# Antibody Fv substitutions against a DUF7689 domain

The target is a bacterial DUF7689 domain-containing protein.

Target sequence: MHTFFPMLQSSAYKVTSPATIEYNCIAWAAGDTETWWWPDPFDQYFWPLGILREETIDAFVKAFEFLGYTICRDANYETGYEKVAIYAKPDGRPTHAARQIDSEKWTSKIGRLEDIEHGINSLSGAIYGVPIVYMKRPKG

Starting Fv, numbered sequentially along each chain: VH: EVQLVQSGAEVKKPGASVKVSCKASGYNILLFFTYWVRQAPGQGLEWIGEIIARKGDTNFNEKFKSRATLTVDTSTSTAYLELSSLRSEDTAVYYCARPGYWEYWGQGTLVTVSS VL: DIQMTQSPSSLSASVGDRVTITCKASQNINKFRAWFQQKPGKAPKGLIRSEGYLSSGVPSRFSGSGSGTDFTLTISSLQPEDFATYYCQQDGDNLYTFGQGTKVEIK

Computed backbone of the complex, before any changes:
């Protein structure tokens, strides 16, 4: 299944046929279970209006600021707040986002797979890189 | 590549102020906290405070809060620590750093306060 | 204020030895702590992040463990380049408190 994704990305048909997936990792982190969010250069996926459409940490930060988040120092649980984490590879390219559940657990969508509960560093590695920026907002 | 380059050594008299600069390159300084730590001769590390330029938010070790000012000039990608009302006990090497998973440190700035 | 107390304050060890440094927080800090190495005349270098993740370029002989109030840094096989002073750090309660340091000497 997971080795299947490199082949999927190399096909233009797979890129133009996203109807099989209702949402992705950043949409999930934003609380959206109905839409793919990605700042692709071909404007095929949702990206908030007025936010620069580019695959950068700055664009991801701006998207979460649109949702009321602000950059915070760390993954520590803060009562009354909800947090997200943005993952990046060493080159600075954003790869993934996760939502904080409690002092130990995060949840994220793994591409087209199920939503999972995991530790903040459990997904770190070659595919997603590491959590590099944390953001928080008051719970509603 | 990510680098933090600090200003040179300073010699000050008690009661004066010092302003240490920390120029960041290789990343967007707006996206990360800048962290200040000092180390007196022969002593351990002491955290001073931090700043995130995007909103100007600061957080300080209470020991320094009344005398320390943290700023960032985003046009030059440079963070500053200003410490006022200097005493001989403020003699230390002052470091800036970008905290996080990939962590980067400046080379340190020796501030000597002599009466 | 959270106090971070390291043990021992110094130790002597031979190349190849297993070295363990402990850090005790005055109150529960969950798993949010870091470990730093500092060589004379140099800036500190981060070794380990929360939950034991190694910083970039740090050899696998370094590991961190513990939760709550008690934390350890382990060097499984001490190398000549590992003699240095080691600091623990916590970031609970919106502070970055360092331990007092542990000096690791060869011999």
């Amino acid at each position: 299944m997971h080795t299947f994704f490199p082949m999927l990305q190399s096909s233009a048909y797979k890129v133009t046929s996203p109807a099989t997936i209702e949402y992705n990792c950043i949409a999930w982190a934003a609380g959206d279970t109905e839409t793919w969010w990605w700042p692709d250069p071909f404007d095929q996926y949702f990206w908030p209006l007025g936010i620069l459409r580019e695959e950068t940490i700055d664009a991801f930060v701006k998207a979460f600021e649109f949702l009321g988040y602000t950059i915070c120092r760390d993954a520590n649980y803060e009562t009354g707040y909800e947090k997200v984490a943005i993952y990046a590879k060493p080159d600075g390219r954003p790869t993934h986002a996760a939502r904080q559940i409690d002092s130990e657990k995060w949840t994220s969508k793994i591409g087209r797979l199920e939503d999972i509960e995991h530790g903040i560093n459990s997904l770190s590695g070659a595919i997603y890189g590491v959590p590099i920026v944390y953001m928080k907002r008051p719970k509603g | 590549e990510v680098q933090l380059v600090q200003s040179g050594a300073e010699v000050k008299k008690p009661g004066a102020s010092v302003k240490v600069s920390c120029k960041a390159s290789g990343y967007n300084i707006l996206l990360f906290f800048t962290y200040w730590v000092r180390q007196a001769p022969g002593q351990g590390l002491e955290w001073i405070g931090e700043i995130i330029a995007r909103k100007g938010d600061t957080n300080f070790n209470e020991k320094f809060k009344s005398r320390a000012t943290l700023t960032v000039d985003t046009s030059t990608s440079t963070a500053y620590l200003e410490l006022s009302s200097l005493r001989s006990e403020d003699t230390a090497v002052y470091y800036c750093a970008r905290p996080g998973y990939w962590e980067y440190w400046g080379q340190g700035t020796l501030v000597t306060v002599s009466s | 204020d959270i106090q971070m107390t390291q043990s021992p304050s110094s130790l002597s060890a031979s190349v190849g030895d297993r070295v363990t440094i402990t850090c005790k927080a005055s109150q529960n800090i969950n798993k949010f702590r870091a470990w730093f190495q500092q060589k004379p005349g140099k800036a500190p270098k981060g070794l380990i992040r929360s939950e034991g993740y190694l910083s970039s370029g740090v050899p696998s002989r370094f590991s961190g463990s513990g939760s709550g109030t008690d934390f350890t840094l382990t060097i499984s096989s001490l190398q000549p380049e590992d003699f240095a002073t080691y600091y623990c750090q916590q970031d609970g309660d919106n502070l970055y408190t360092f331990g007092q340091g542990t000096k690791v000497e060869i011999k």

All structures and binding outcomes here are computational predictions, not assay results.

## CDR-L2 and the heavy-chain contacts near target V61 and R73

Compared with the starting design, the first parent, light-chain E51D is computed to be flat for binding. In CDR-L2, E51 only grazes target G119, I120 and N121. The shorter aspartate hydrogen-bonds to N121, but this brings no net gain.

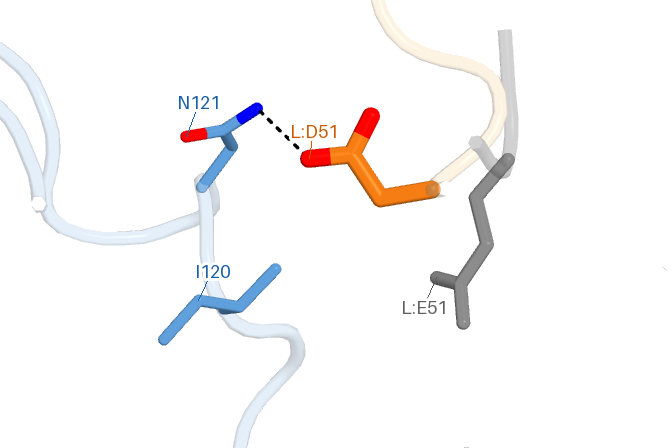
Light-chain E51D near target I120 and N121, with the old binder laid onto the new pose and the old side chain gray, the new one orange and target residues blue. These views use one predicted model apiece and draw its polar contacts as dashes; the discussion ignores those that don't recur across predictions.

Relative to the parent, heavy-chain L31V weakens the predicted association. The CDR-H1 leucine rests against target helix residues I57, D58 and V61. Valine keeps V61 and touches I71, but appears too short to cover I57 and D58.

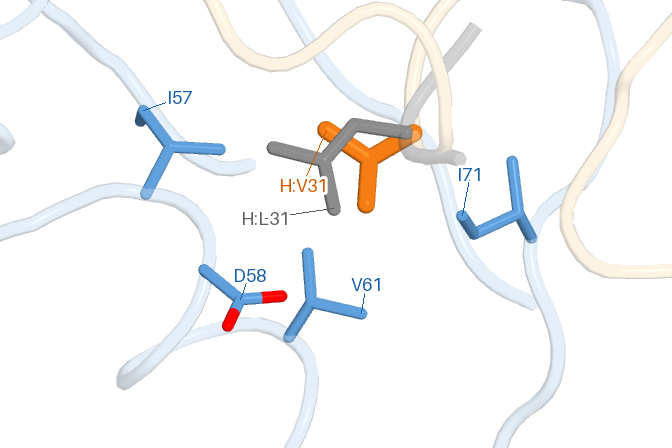
Heavy-chain L31V with target I57, D58, V61 and I71.

For heavy-chain F33M, the predicted effect on binding is unfavorable. F33, in CDR-H1, lies against target C72 and R73. The variant cannot be placed reliably on the target, so its contacts are unknown, but a flexible methionine may be a poor replacement for a flat ring.

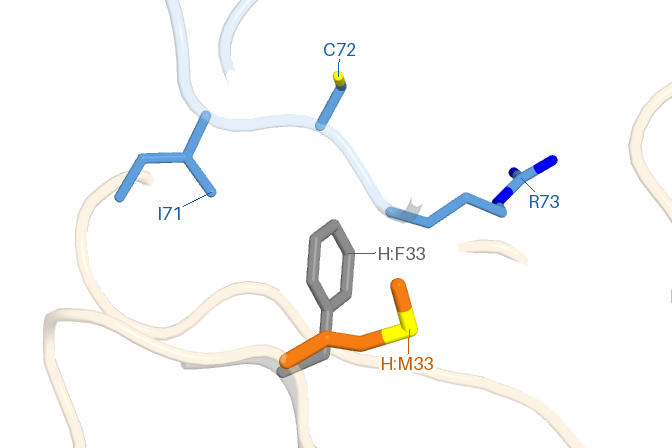
Heavy-chain F33M with target I71, C72 and R73.

Once heavy-chain F33W and N59D are introduced, the modelled interaction weakens sharply. Both parent residues contact target R73, with N59 doing so from CDR-H2. Tryptophan adds bulk and aspartate adds charge, but the pose is uncertain and their effects cannot be separated.

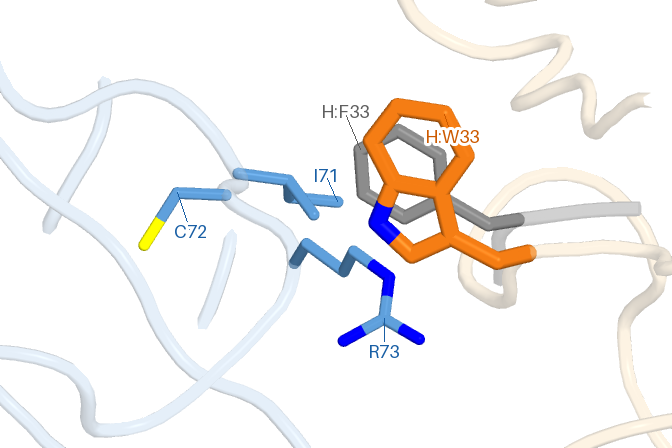
Heavy-chain F33W with target I71, C72 and R73.

The interaction made by the heavy-chain F33Y variant keeps roughly the parent's predicted strength. Tyrosine preserves the packing against target C72 and R73, although light-chain N94 loses its contacts with R73. A six-membered aromatic ring seems to suit this site, with or without a hydroxyl. The parent is unchanged.

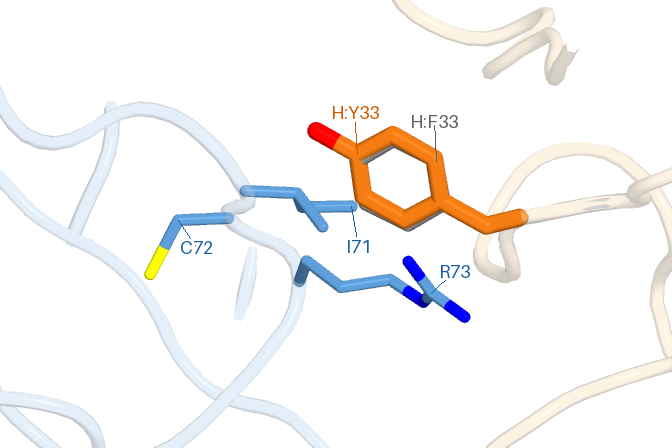
Heavy-chain F33Y with target I71, C72 and R73.

## The target loop around N76, and CDR-H2

Computed against the parent, light-chain F32Y is positive for binding. The CDR-L1 phenylalanine contacts target A75 and N76. Tyrosine gives up A75, keeps N76 and hydrogen-bonds to the backbone of target Y77. Its hydroxyl probably helps by finding a polar partner in this loop. The variant becomes the parent.

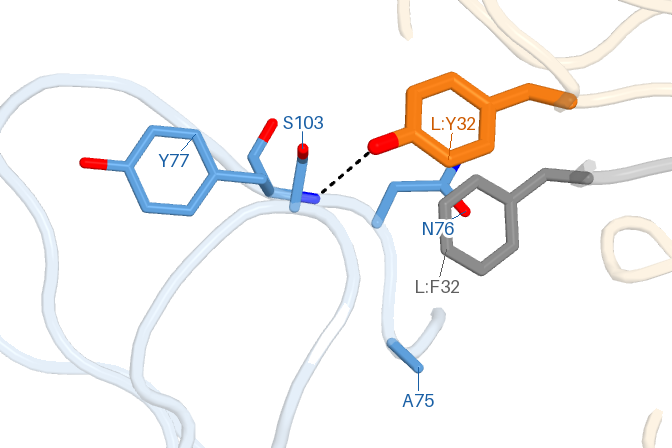
Light-chain F32Y with target A75, N76, Y77 and S103.

Relative to the parent, heavy-chain I52Y with R54N greatly weakens the predicted association. In CDR-H2, I52 touches target I71, while R54 forms salt bridges with target D58 and E65 and lies along V61. No dependable pose emerges for the variant. Crowding by tyrosine or the shorter reach of asparagine could each be responsible.

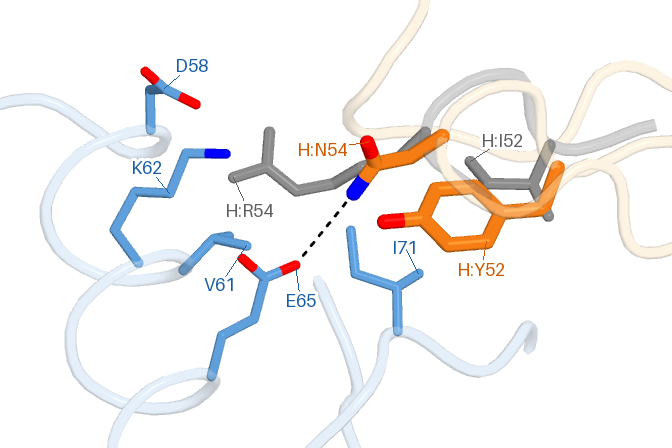
Heavy-chain I52Y and R54N with target D58, V61, K62, E65 and I71.

For light-chain D91S, the predicted effect on binding is favorable. The CDR-L3 aspartate hydrogen-bonds to target N76 through both backbone and side chain, but sits near the negative charge of target D74. Serine retains the backbone bond and removes the repulsion, which apparently outweighs the lost side-chain bond. The substitution is carried forward.

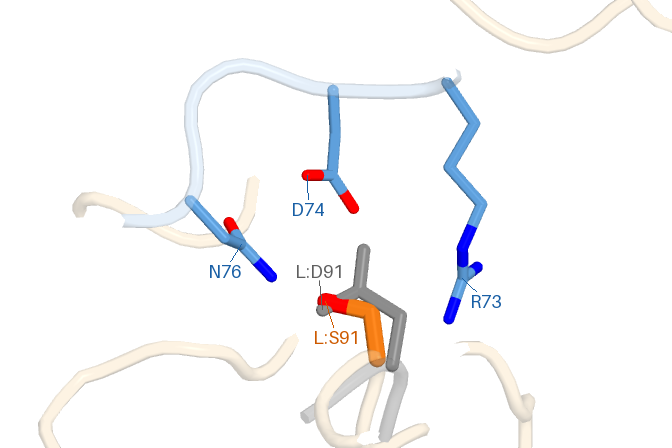
Light-chain D91S with target R73, D74 and N76.

Once light-chain R33V is introduced, the modelled interaction persists essentially unaltered. Neither residue at this CDR-L1 position has a stable contact with the target, which may explain why removing the charge matters little. Light-chain S91 gains a hydrogen bond to target N76, but the parent stays the same.

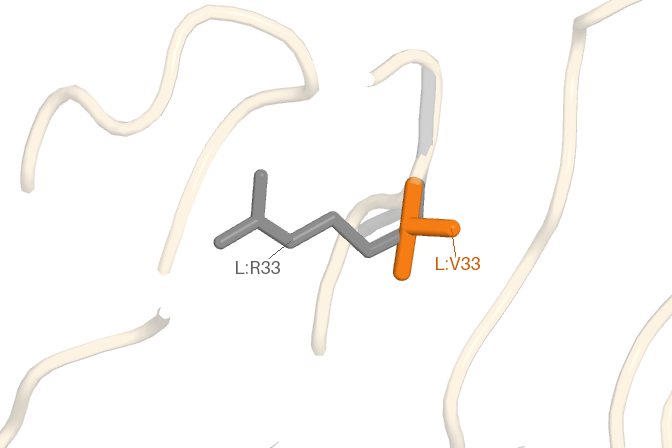
Light-chain R33V, with no target residue close enough to be drawn.

The interaction made by the light-chain S91I variant loses predicted strength against the parent. The backbone hydrogen bond to target N76 survives, so the contacts do not explain the loss. A bulky, nonpolar side chain may fit poorly beside this polar loop.

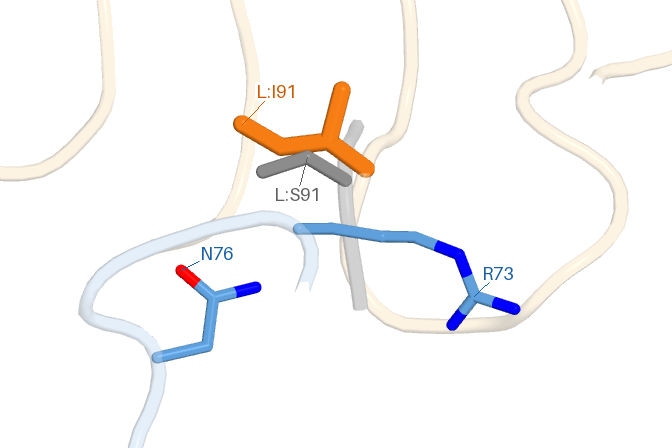
Light-chain S91I with target R73 and N76.

## CDR-H2 at the target helix

Computed against the parent, heavy-chain R54Y with K55Q is positive for binding. Y54 gives up the arginine's salt bridges to target D58 and E65, but also removes a positive charge near target K62. It keeps the packing against V61, E65 and I71 and hydrogen-bonds to E65. Where K55 touched target T70, Q55 contacts I71 and hydrogen-bonds to its backbone. Neutral, hydrogen-bonding residues seem to suit this patch of mixed charge, although neither substitution can be credited alone. Both pass into the new parent.

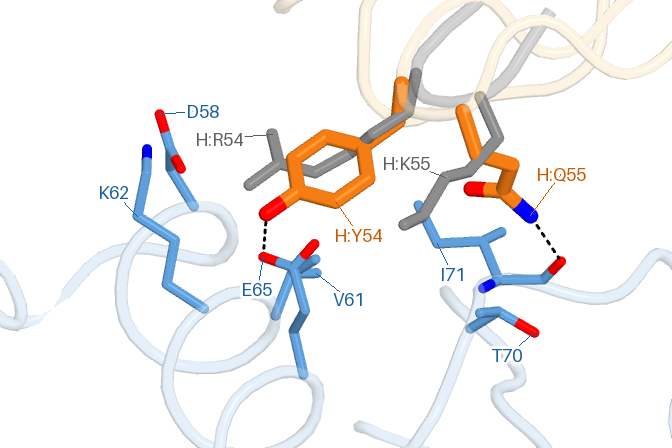
Heavy-chain R54Y and K55Q with target D58, V61, K62, E65, T70 and I71.

Relative to the parent, heavy-chain Y54D with light-chain G92Q weakens the predicted association. D54 keeps target I71 but loses the tyrosine's packing against V61 and E65, and replaces the hydrogen bond to E65 with like-charge repulsion. In CDR-L3, G92 only brushes target N76, and glutamine makes no lasting contact. The contacts point toward the aspartate, but this step does not isolate it.

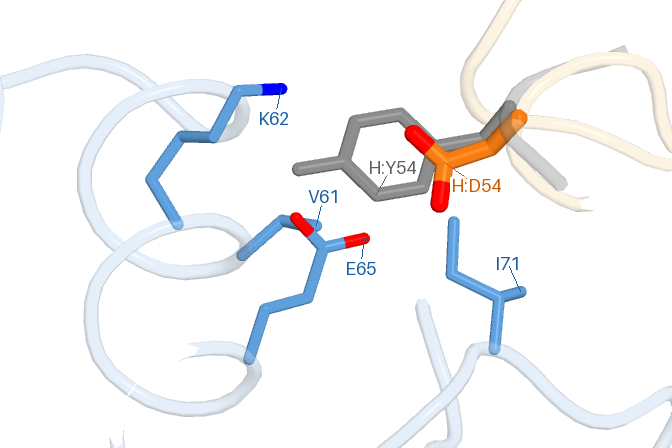
Heavy-chain Y54D with target V61, K62, E65 and I71.

## CDR-H1 and CDR-L3

For heavy-chain Y35R, the predicted effect on binding is neutral. Neither side chain at this CDR-H1 position consistently reaches the target. Light-chain L95 loses its backbone hydrogen bond to target R73 without evident cost, and the parent is retained.

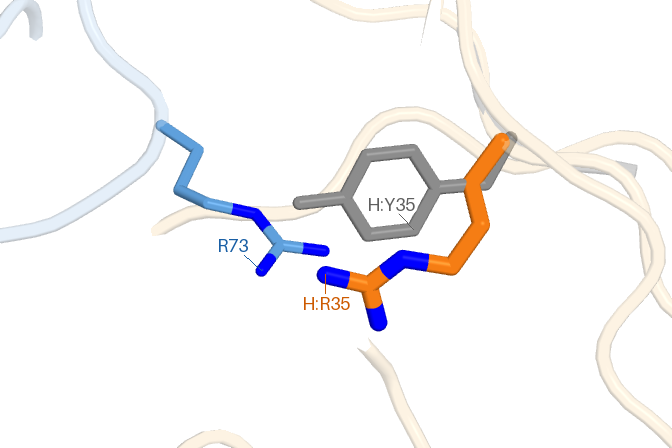
Heavy-chain Y35R with target R73.

Once light-chain L95M is introduced, the modelled interaction stays about the same. This CDR-L3 position hydrogen-bonds to target R73 through its backbone, which methionine does as readily as leucine. Light-chain D93 adds another backbone bond to R73, but the substitution is not kept.

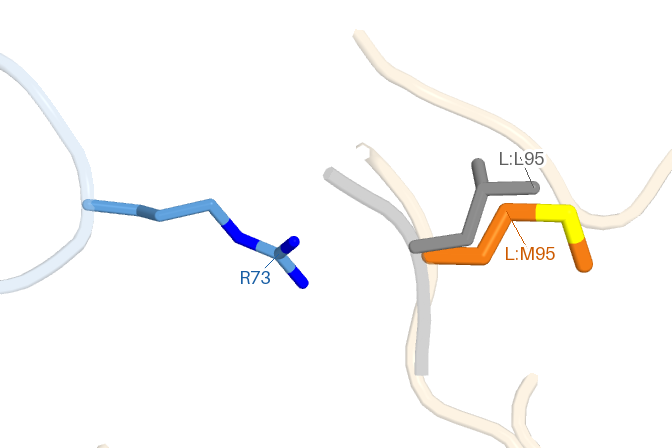
Light-chain L95M with target R73.

The interaction made by the heavy-chain L31P variant loses predicted strength against the parent. Proline touches only target I57, giving up the leucine's contacts with D58 and V61. As with valine, the compact side chain appears to cover too little of the helix, and proline may also constrain CDR-H1.

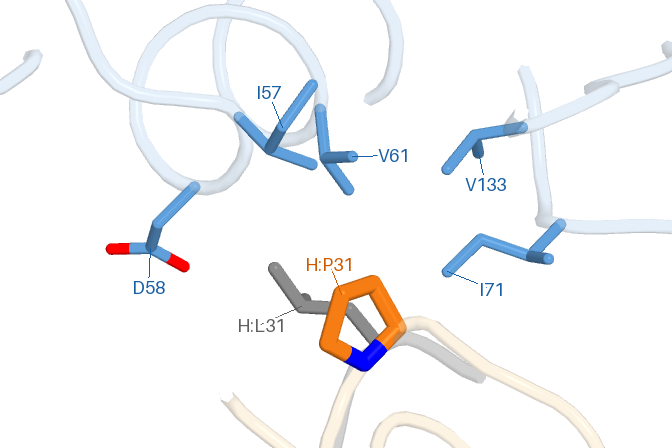
Heavy-chain L31P with target I57, D58, V61, I71 and V133.

## The interface as a whole

The best design carries light-chain F32Y and D91S and heavy-chain R54Y and K55Q. It is predicted to bind far better than the starting design, and its interface is modelled with confidence.

Final Fv: VH: EVQLVQSGAEVKKPGASVKVSCKASGYNILLFFTYWVRQAPGQGLEWIGEIIAYQGDTNFNEKFKSRATLTVDTSTSTAYLELSSLRSEDTAVYYCARPGYWEYWGQGTLVTVSS VL: DIQMTQSPSSLSASVGDRVTITCKASQNINKYRAWFQQKPGKAPKGLIRSEGYLSSGVPSRFSGSGSGTDFTLTISSLQPEDFATYYCQQSGDNLYTFGQGTKVEIK

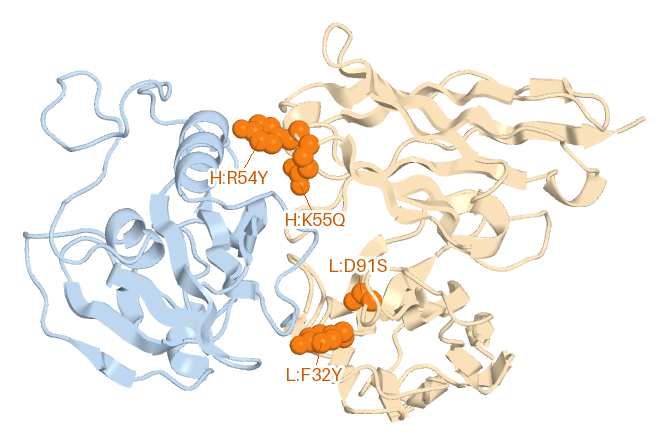
The final complex, with the target pale blue, the binder pale orange and side chains that differ from the start shown as orange spheres.

At the target helix, the predictions favor a nonpolar side chain with leucine's reach at heavy-chain 31. They also favor tyrosine at heavy-chain 54 together with glutamine at 55, which pack against target I71 and hydrogen-bond to E65 and the I71 backbone, respectively. Heavy-chain I52 adds packing on I71.

Around target R73, the predictions favor phenylalanine or tyrosine at heavy-chain 33, alongside a salt bridge from heavy-chain E50, packing from light-chain Y96 and backbone bonds from CDR-L3. Near target N76, they favor tyrosine at light-chain 32 and a small, neutral, polar residue at light-chain 91.

Other contacts are untested by substitution. Heavy-chain F32, Y101 and W102 cover the hydrophobic target strand from V130 to V133, light-chain Y53 rests on target I120 and N121, and light-chain K31 pairs with target E104.

The predictions argue against valine or proline at heavy-chain 31, methionine at heavy-chain 33, and aspartate or isoleucine at light-chain 91. Tryptophan at heavy-chain 33, aspartate at heavy-chain 54 and the heavy-chain I52Y and R54N combination also merit caution, although each comes from a paired step.